Client: Which surface of the target does the binder cover?

Consultant: The target is a glutaredoxin domain-containing protein from Chlorellaceae. The binder, a 93-residue helical minibinder, covers a cysteine-bearing loop, the start of the following helix and neighboring loops. All structures and binding effects here are computed, not measured.

Client: The target sequence is: MGLGASRLTPEAMSAAKQLVDSTISGNKVVIFSKTYCPYCVKGKRALEKFLPKSKITAIELDGRNDGAAIQDYLLELTGGRSVPRVFIDGQFIGGGDDTDALARNGKLEVMLRNAGVL

The starting binder is: GLSDEELEEKIREALEEFREIRREKIEKLVERRGGKLKPEEAERYYDLMVREVIKFNVRGEPDFDELAERILSRISEEDREDFREEIEDILGR

In silico complex, binder last:
């Protein structure tokens, strides 16, 4: 069974909130990600149609001890625990399929231009 | 569409790109098993998982449960529970 239900200390949740909030406010394009995750790869590819990797802030949660806490806060913030969670100019735009759809329909480019990264 | 050589190069590049995360994951697997899983075995299983996921991504396969089952079938029964968590982690869950 393990910790299927999120039983994090208030300190761990507060630290996760501070990290996520500061990351999305301090960086124009953020993807909370896990290495090799197919949906994360899809989301990254969609962003990379318009941006070099150097303009994308990717936080790899599977390389962090606090990764589960971050996912729990992202659940609270965005309504979903699974990665990716993509943010542009501090605004949640969706997961991998959402970001791909926005790239294909032209809306992702508009969002990026409005954020000033294009 | 990729040739076997192109696929192998993509796999090599991916493993190098995240080599620090790979190292940490392998170390944790060895520690969790308390000596029952040698570092080279942990490395082999981890790289097997990554290779199968990269092939899945390149091929555009639709079914994550089939991917997970395919990977687990190539891991010994006594090690499968430990690697089930790693597969879920790779799938973003």
């Amino acid at each position: 069974m393990g910790l299927g239900a999120s039983r994090l200390t208030p300190e761990a949740m507060s630290a996760a909130k501070q990290l996520v909030d500061s990351t999305i406010s301090g960086n124009k394009v953020v993807i909370f990600s896990k290495t090799y995750c197919p949906y994360c790869v899809k989301g990254k590819r969609a962003l990379e149609k318009f941006l070099p990797k150097s303009k994308i802030t990717a936080i790899e949660l599977d390389g962090r001890n606090d990764g589960a806490a971050i996912q729990d806060y992202l659940l609270e913030l965005t309504g979903g625990r699974s990665v990716p969670r993509v943010f542009i100019d501090g605004q949640f735009i969706g997961g991998g399929d959402d970001t791909d759809a926005l790239a294909r329909n032209g809306k992702l480019e508009v969002m990026l231009r409005n954020a000033g990264v294009l | 569409g990729l040739s076997d050589e192109e696929l192998e190069e993509k796999i090599r590049e991916a493993l190098e790109e995240f080599r620090e995360i790979r190292r940490e994951k392998i170390e944790k697997l060895v520690e969790r098993r308390g000596g029952k899983l040698k570092p080279e075995e942990a490395e082999r299983y981890y790289d097997l998982m990554v290779r199968e996921v990269i092939k899945f991504n390149v091929r555009g396969e639709p079914d994550f449960d089939e991917l997970a089952e395919r990977i687990l079938s190539r891991i010994s029964e006594e090690d499968r529970e430990d690697f089930r968590e790693e597969i879920e982690d790779i799938l973003g869950r």

Each trial mutates the parent, the best design so far. What does Ile90 to Leu, in the binder's fourth helix, do?

Consultant: It is predicted to weaken binding. Ile90 rests against the target's Tyr36 and makes a backbone hydrogen bond with Cys37. With leucine, no reliable pose emerges, so this arrangement may be sensitive to side-chain shape.

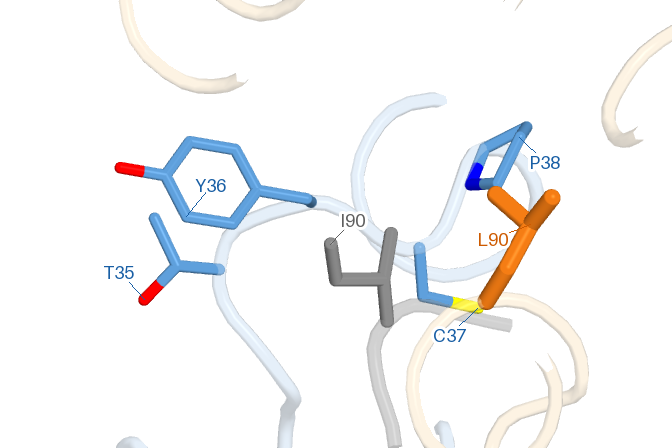
Ile90 to Leu near the target's Tyr36 and Cys37, with the old side chain gray, the new one orange and target residues blue. Dashes in these pictures mark polar contacts in a single prediction; some don't hold up in repeat predictions, and the text doesn't count them.

Client: And Asn57 to Glu, in the second helix?

Consultant: Expect a weaker binder. Asn57 hydrogen-bonds to the target's Tyr36 backbone and touches Pro38, whereas the variant has no dependable placement. A charge may be unwelcome against proline's nonpolar ring.

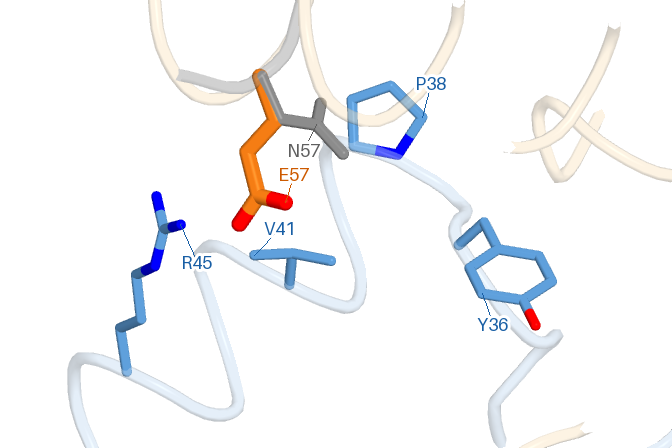
Asn57 to Glu, laid onto the parent's pose, near the target's Tyr36 and Pro38.

Client: What about Asp89 to Trp, in the fourth helix?

Consultant: That is predicted to impair binding. Asp89 forms a salt bridge with the target's Lys34, despite lying near the like-charged Asp62. Tryptophan cannot supply that charge pairing, which may be why the pose becomes uncertain.

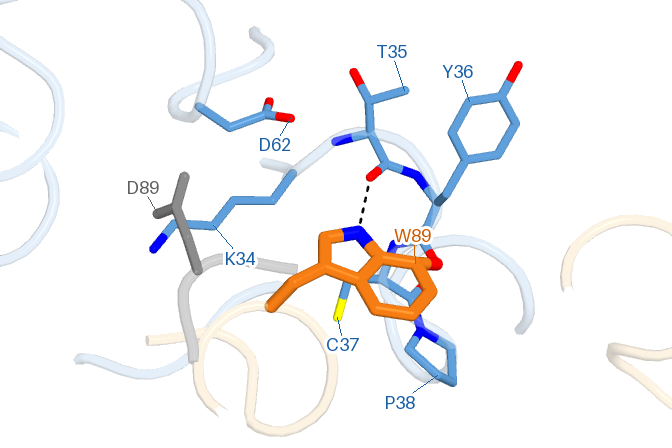
Asp89 to Trp near the target's Lys34 and Asp62.

Client: Suppose Lys55 to Glu and Asn57 to Val come together?

Consultant: The pair is predicted to strengthen binding, and becomes the parent. Position 55 makes no lasting target contact either way. Val57 gives up the hydrogen bond but meets the target's Pro38 and Val41, a plausible hydrophobic match, though neither mutation can be credited alone.

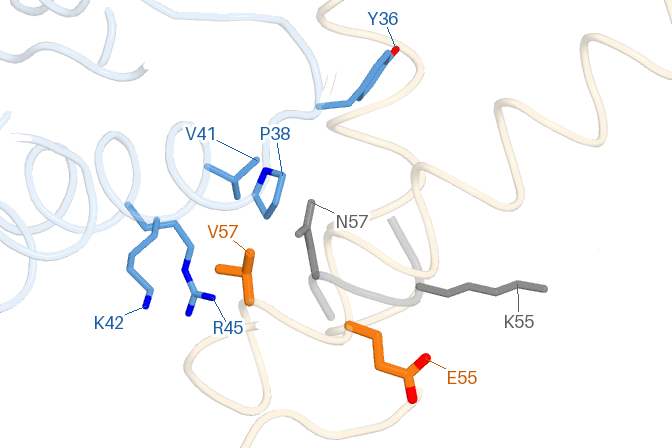
Asn57 to Val and Lys55 to Glu, with the target's Pro38 and Val41.

Client: Then Val57 to Ala?

Consultant: Binding is predicted to weaken. Alanine still reaches the target's Pro38 and Val41, but presumably buries less surface. The binder's Ile21 also loses contact with the target's Glu60.

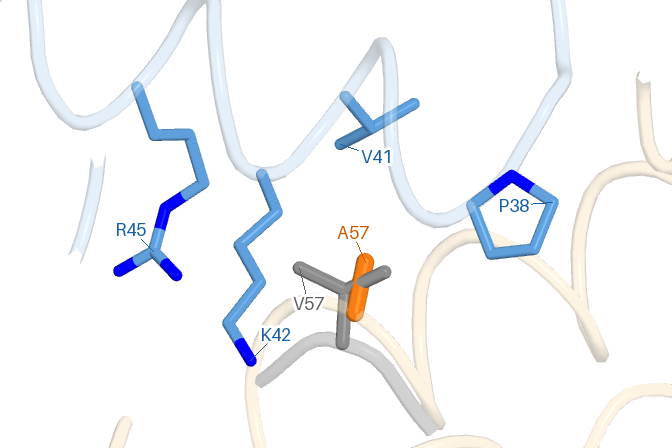
Val57 to Ala beside the target's Pro38 and Val41.

Client: How does Met49 to Ala, in the second helix, fare?

Consultant: Predicted binding stays about the same, so the parent stands. Neither side chain consistently touches the target, and contacts elsewhere are both gained and lost.

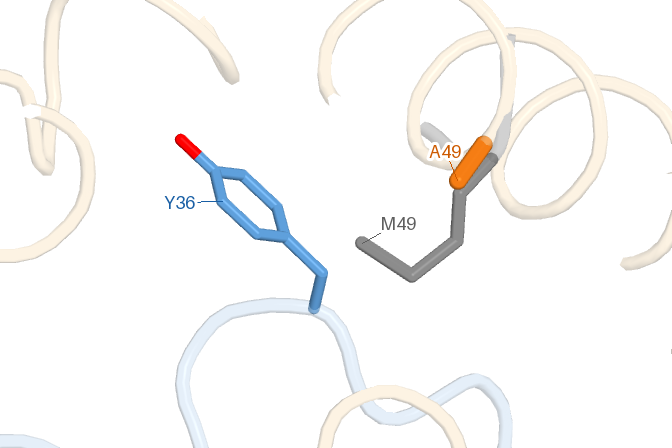
Met49 to Ala, with the target's Tyr36.

Client: And Ile90 to Glu?

Consultant: It is expected to be a much weaker binder. In this parent, Ile90 only grazes the target's Tyr36, Cys37 and Pro38; with glutamate, no convincing pose remains. Burying a charge in that largely nonpolar patch is probably costly.

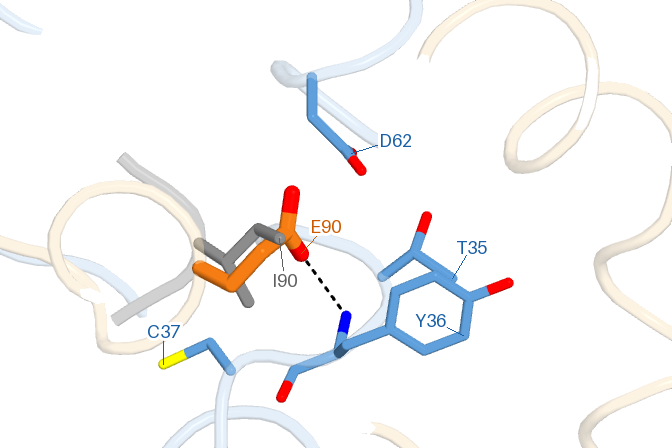
Ile90 to Glu near the target's Tyr36 and Cys37.

Client: What about Ile90 to Tyr?

Consultant: This is predicted to improve binding, and is carried forward. Tyrosine settles against the target's Tyr36 and Pro38, apparently filling space that isoleucine barely reaches. The pose shifts: the binder's Glu13 pairs with the target's Arg45 and its Ile54 meets Pro38, while its Glu17 loses a salt bridge to Lys53.

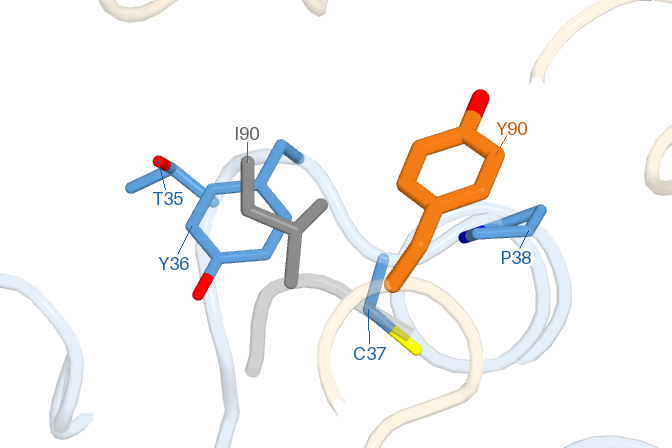
Ile90 to Tyr beside the target's Tyr36 and Pro38.

Client: Next, Phe18 to Leu in the first helix, with Gly92 to Asn in the tail?

Consultant: Together they are predicted to weaken binding sharply. In the parent, Phe18 lies against the target's Tyr36, and Gly92 hydrogen-bonds backbone to backbone with Val83. The variant has no trustworthy pose. Glycine's small size may permit that close approach, but either mutation could be responsible.

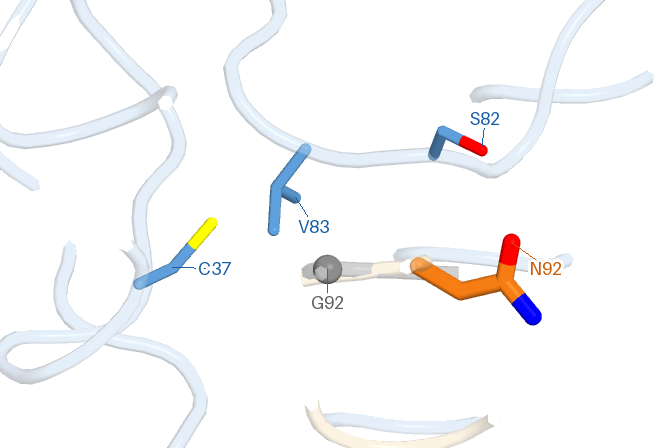
Gly92 to Asn, laid onto the parent's pose, near the target's Ser82 and Val83.

Client: Does Glu13 to Val, in the first helix, matter?

Consultant: It is predicted to leave binding largely unchanged, and is not kept. The salt bridge to the target's Arg45 disappears and valine finds no regular partner, suggesting that this pairing contributes little.

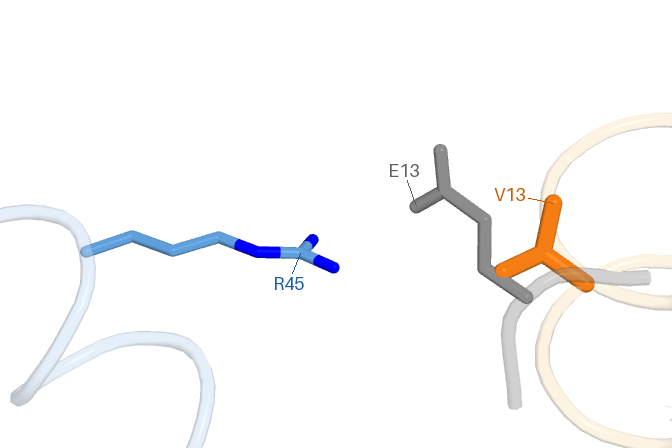
Glu13 to Val near the target's Arg45.

Client: And Lys10 to Glu, in the same helix?

Consultant: No real change in binding is predicted. Neither residue holds a target contact, so the charge reversal has little to act on. Lys10 stays.

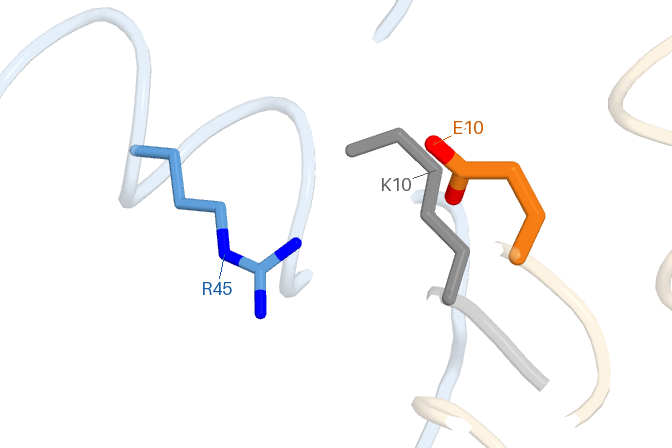
Lys10 to Glu, with the target's Arg45.

Client: What happens with Asp89 to Leu?

Consultant: It is predicted to impair binding severely. Asp89 now both pairs with the target's Lys34 and hydrogen-bonds to Tyr36. Leucine's side chain can do neither, and the placement becomes unreliable. Taken with the tryptophan result, this suggests a need for the carboxylate.

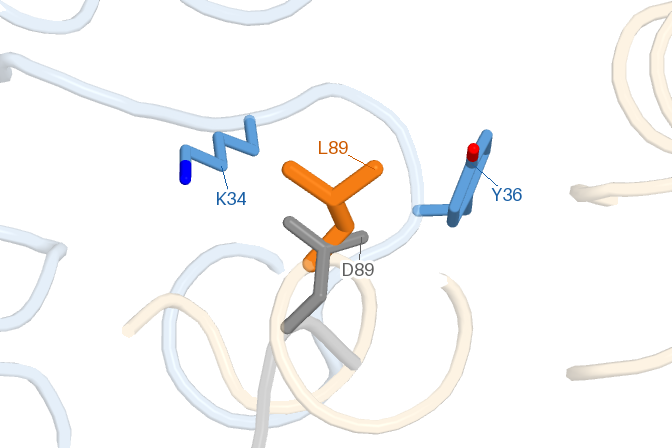
Asp89 to Leu beside the target's Lys34 and Tyr36.

Client: And Val57 to Trp?

Consultant: Expect roughly equal binding, so valine remains. Both residues contact the target's Pro38 and Tyr39, and tryptophan adds a hydrogen bond to Tyr39. However, the pose shifts and the binder's Asp89 loses its hydrogen bond to Tyr36, so gains and losses may cancel.

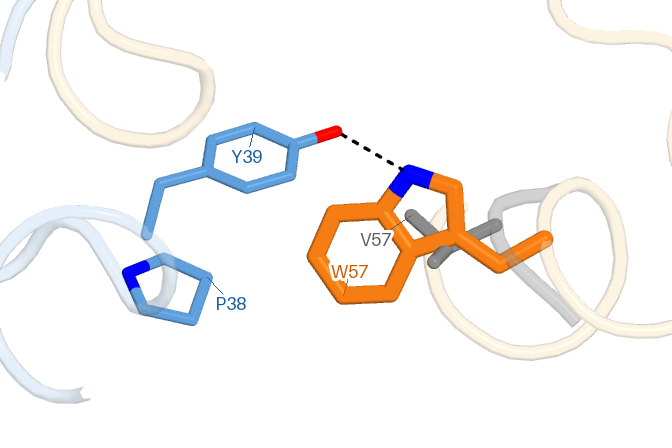
Val57 to Trp near the target's Pro38 and Tyr39, with the parent laid onto the new pose.

Client: How about Tyr90 to Gly?

Consultant: A far weaker binder is expected. Glycine makes a backbone hydrogen bond with the target's Cys37, but the packing on Tyr36 and Pro38 vanishes and the binder shifts. That bond seems a poor substitute for a side chain, and glycine may also loosen the helix.

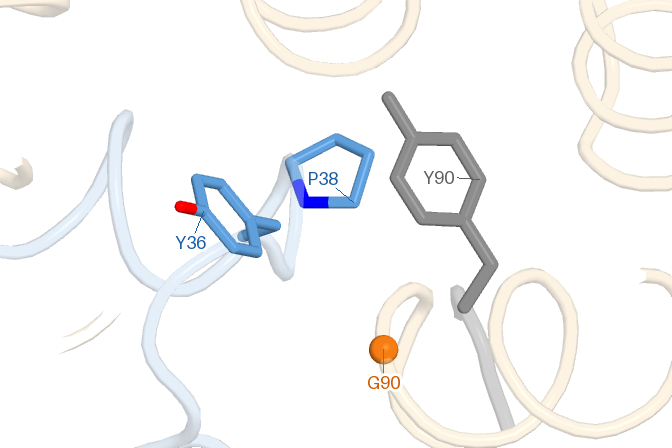
Tyr90 to Gly beside the target's Tyr36 and Pro38.

Client: What does Phe18 to Asn do?

Consultant: It is predicted to strengthen binding greatly, giving a new parent. Phenylalanine leans on the target's Tyr36, whereas asparagine touches and hydrogen-bonds to Thr35, a suitable polar partner. The binder's Leu2 also gains contacts with the target's Arg45, Lys49 and Arg104, so the benefit may extend beyond one bond.

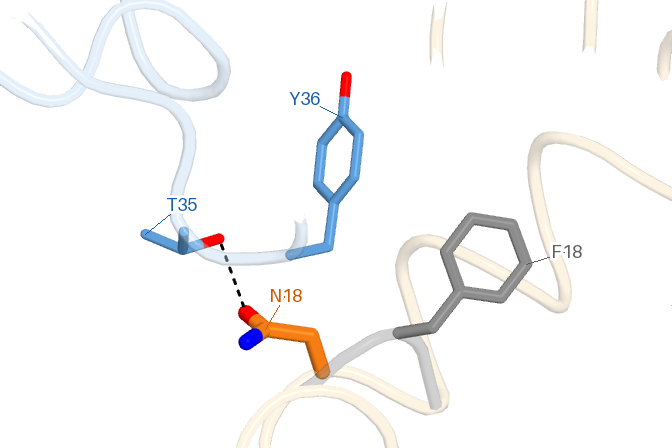
Phe18 to Asn near the target's Thr35 and Tyr36, with the parent laid onto the new pose.

Client: And Asp4 to Glu, early in the first helix?

Consultant: Predicted binding is much weaker. Asp4 only brushes the target's Arg104, and glutamate makes no stable contact, which hardly explains so large an effect. The binder's Leu2 loses its packing on Lys49 and Arg104, and its Ser3 a hydrogen bond to Arg45, so aspartate may help position the chain's beginning.

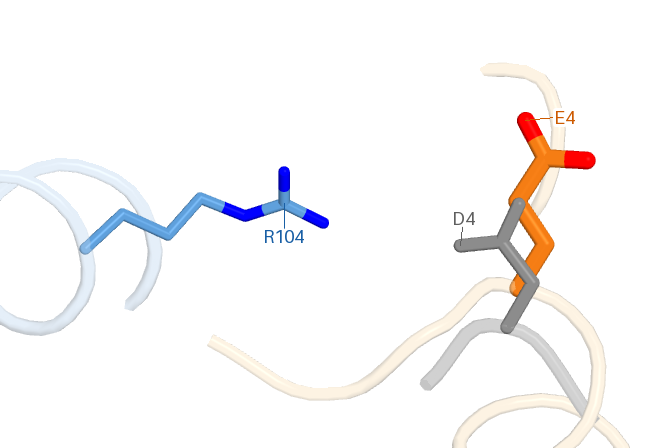
Asp4 to Glu near the target's Arg104.

Client: What about Glu61 to Asp, in the loop after the second helix?

Consultant: Binding is expected to be about the same, and Glu61 is retained. Glutamate has no persistent target contact, and aspartate merely skims the target's Tyr39.

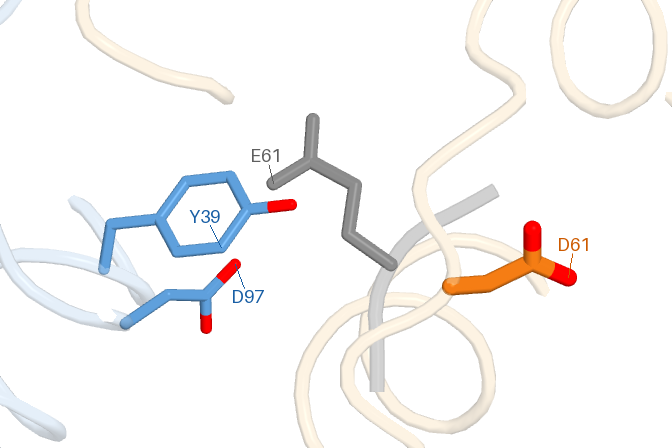
Glu61 to Asp, with the target's Tyr39 and Asp97.

Client: And Tyr90 to Leu?

Consultant: That is predicted to improve binding, and is kept. Leucine holds the target's Pro38 but leaves Tyr36, which the binder's Leu15 and Asn18 now contact, while its Gly92 gains a backbone hydrogen bond to Gln71. Leucine here was predicted to weaken the starting design, so its value apparently depends on the surrounding residues and pose.

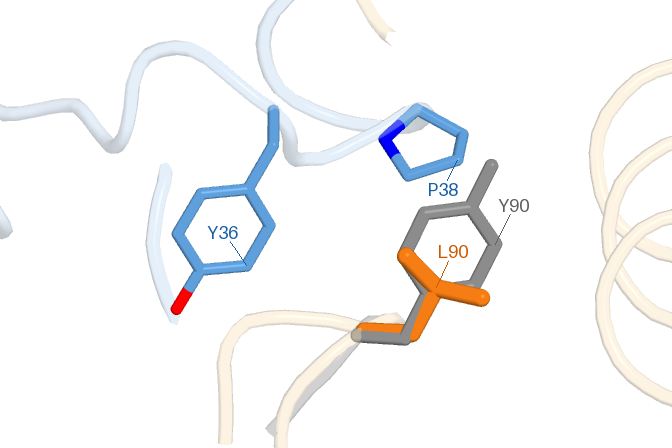
Tyr90 to Leu beside the target's Tyr36 and Pro38.

Client: Which design is best overall?

Consultant: That last one, with Asn18, Glu55, Val57 and Leu90. It is expected to be a much stronger binder than the start, with a confidently modelled interface.

Its sequence is: GLSDEELEEKIREALEENREIRREKIEKLVERRGGKLKPEEAERYYDLMVREVIEFVVRGEPDFDELAERILSRISEEDREDFREEIEDLLGR

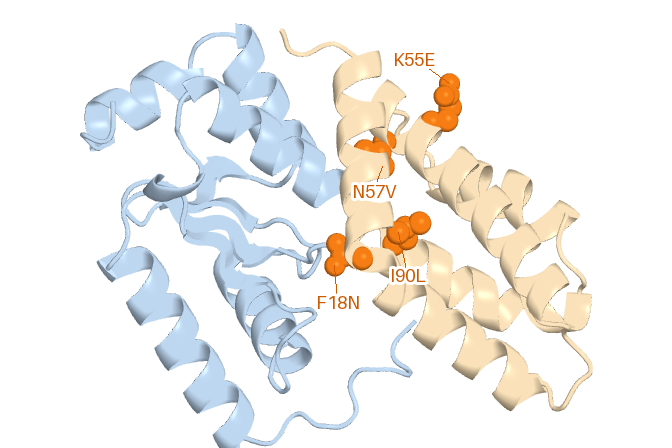
The final complex, with the target pale blue, the binder pale orange and side chains that differ from the start as orange spheres.

Client: So what does this target want from a binder?

Consultant: The predictions favor nonpolar cover for the target's Tyr36, Pro38, Tyr39 and Val41, supplied by the binder's Leu7, Ile11, Leu15, Ile21, Val57, Leu90 and Leu91. Position 57 suits valine or tryptophan, and position 90 a substantial hydrophobic side chain matched to the pose.

Around that patch, they favor specific polar partners: Asp89 for the target's Lys34 and Tyr36, Asn18 for its Thr35, and the Gly92 backbone for its Gln71 and Val83. Leu2 and Ser3 extend the interface toward the target's Arg45, Lys49 and Arg104, apparently helped by Asp4.

They disfavor glutamate at binder positions 4, 57 and 90, alanine at 57, glycine at 90, hydrophobic replacements for Asp89, and Leu18 combined with Asn92.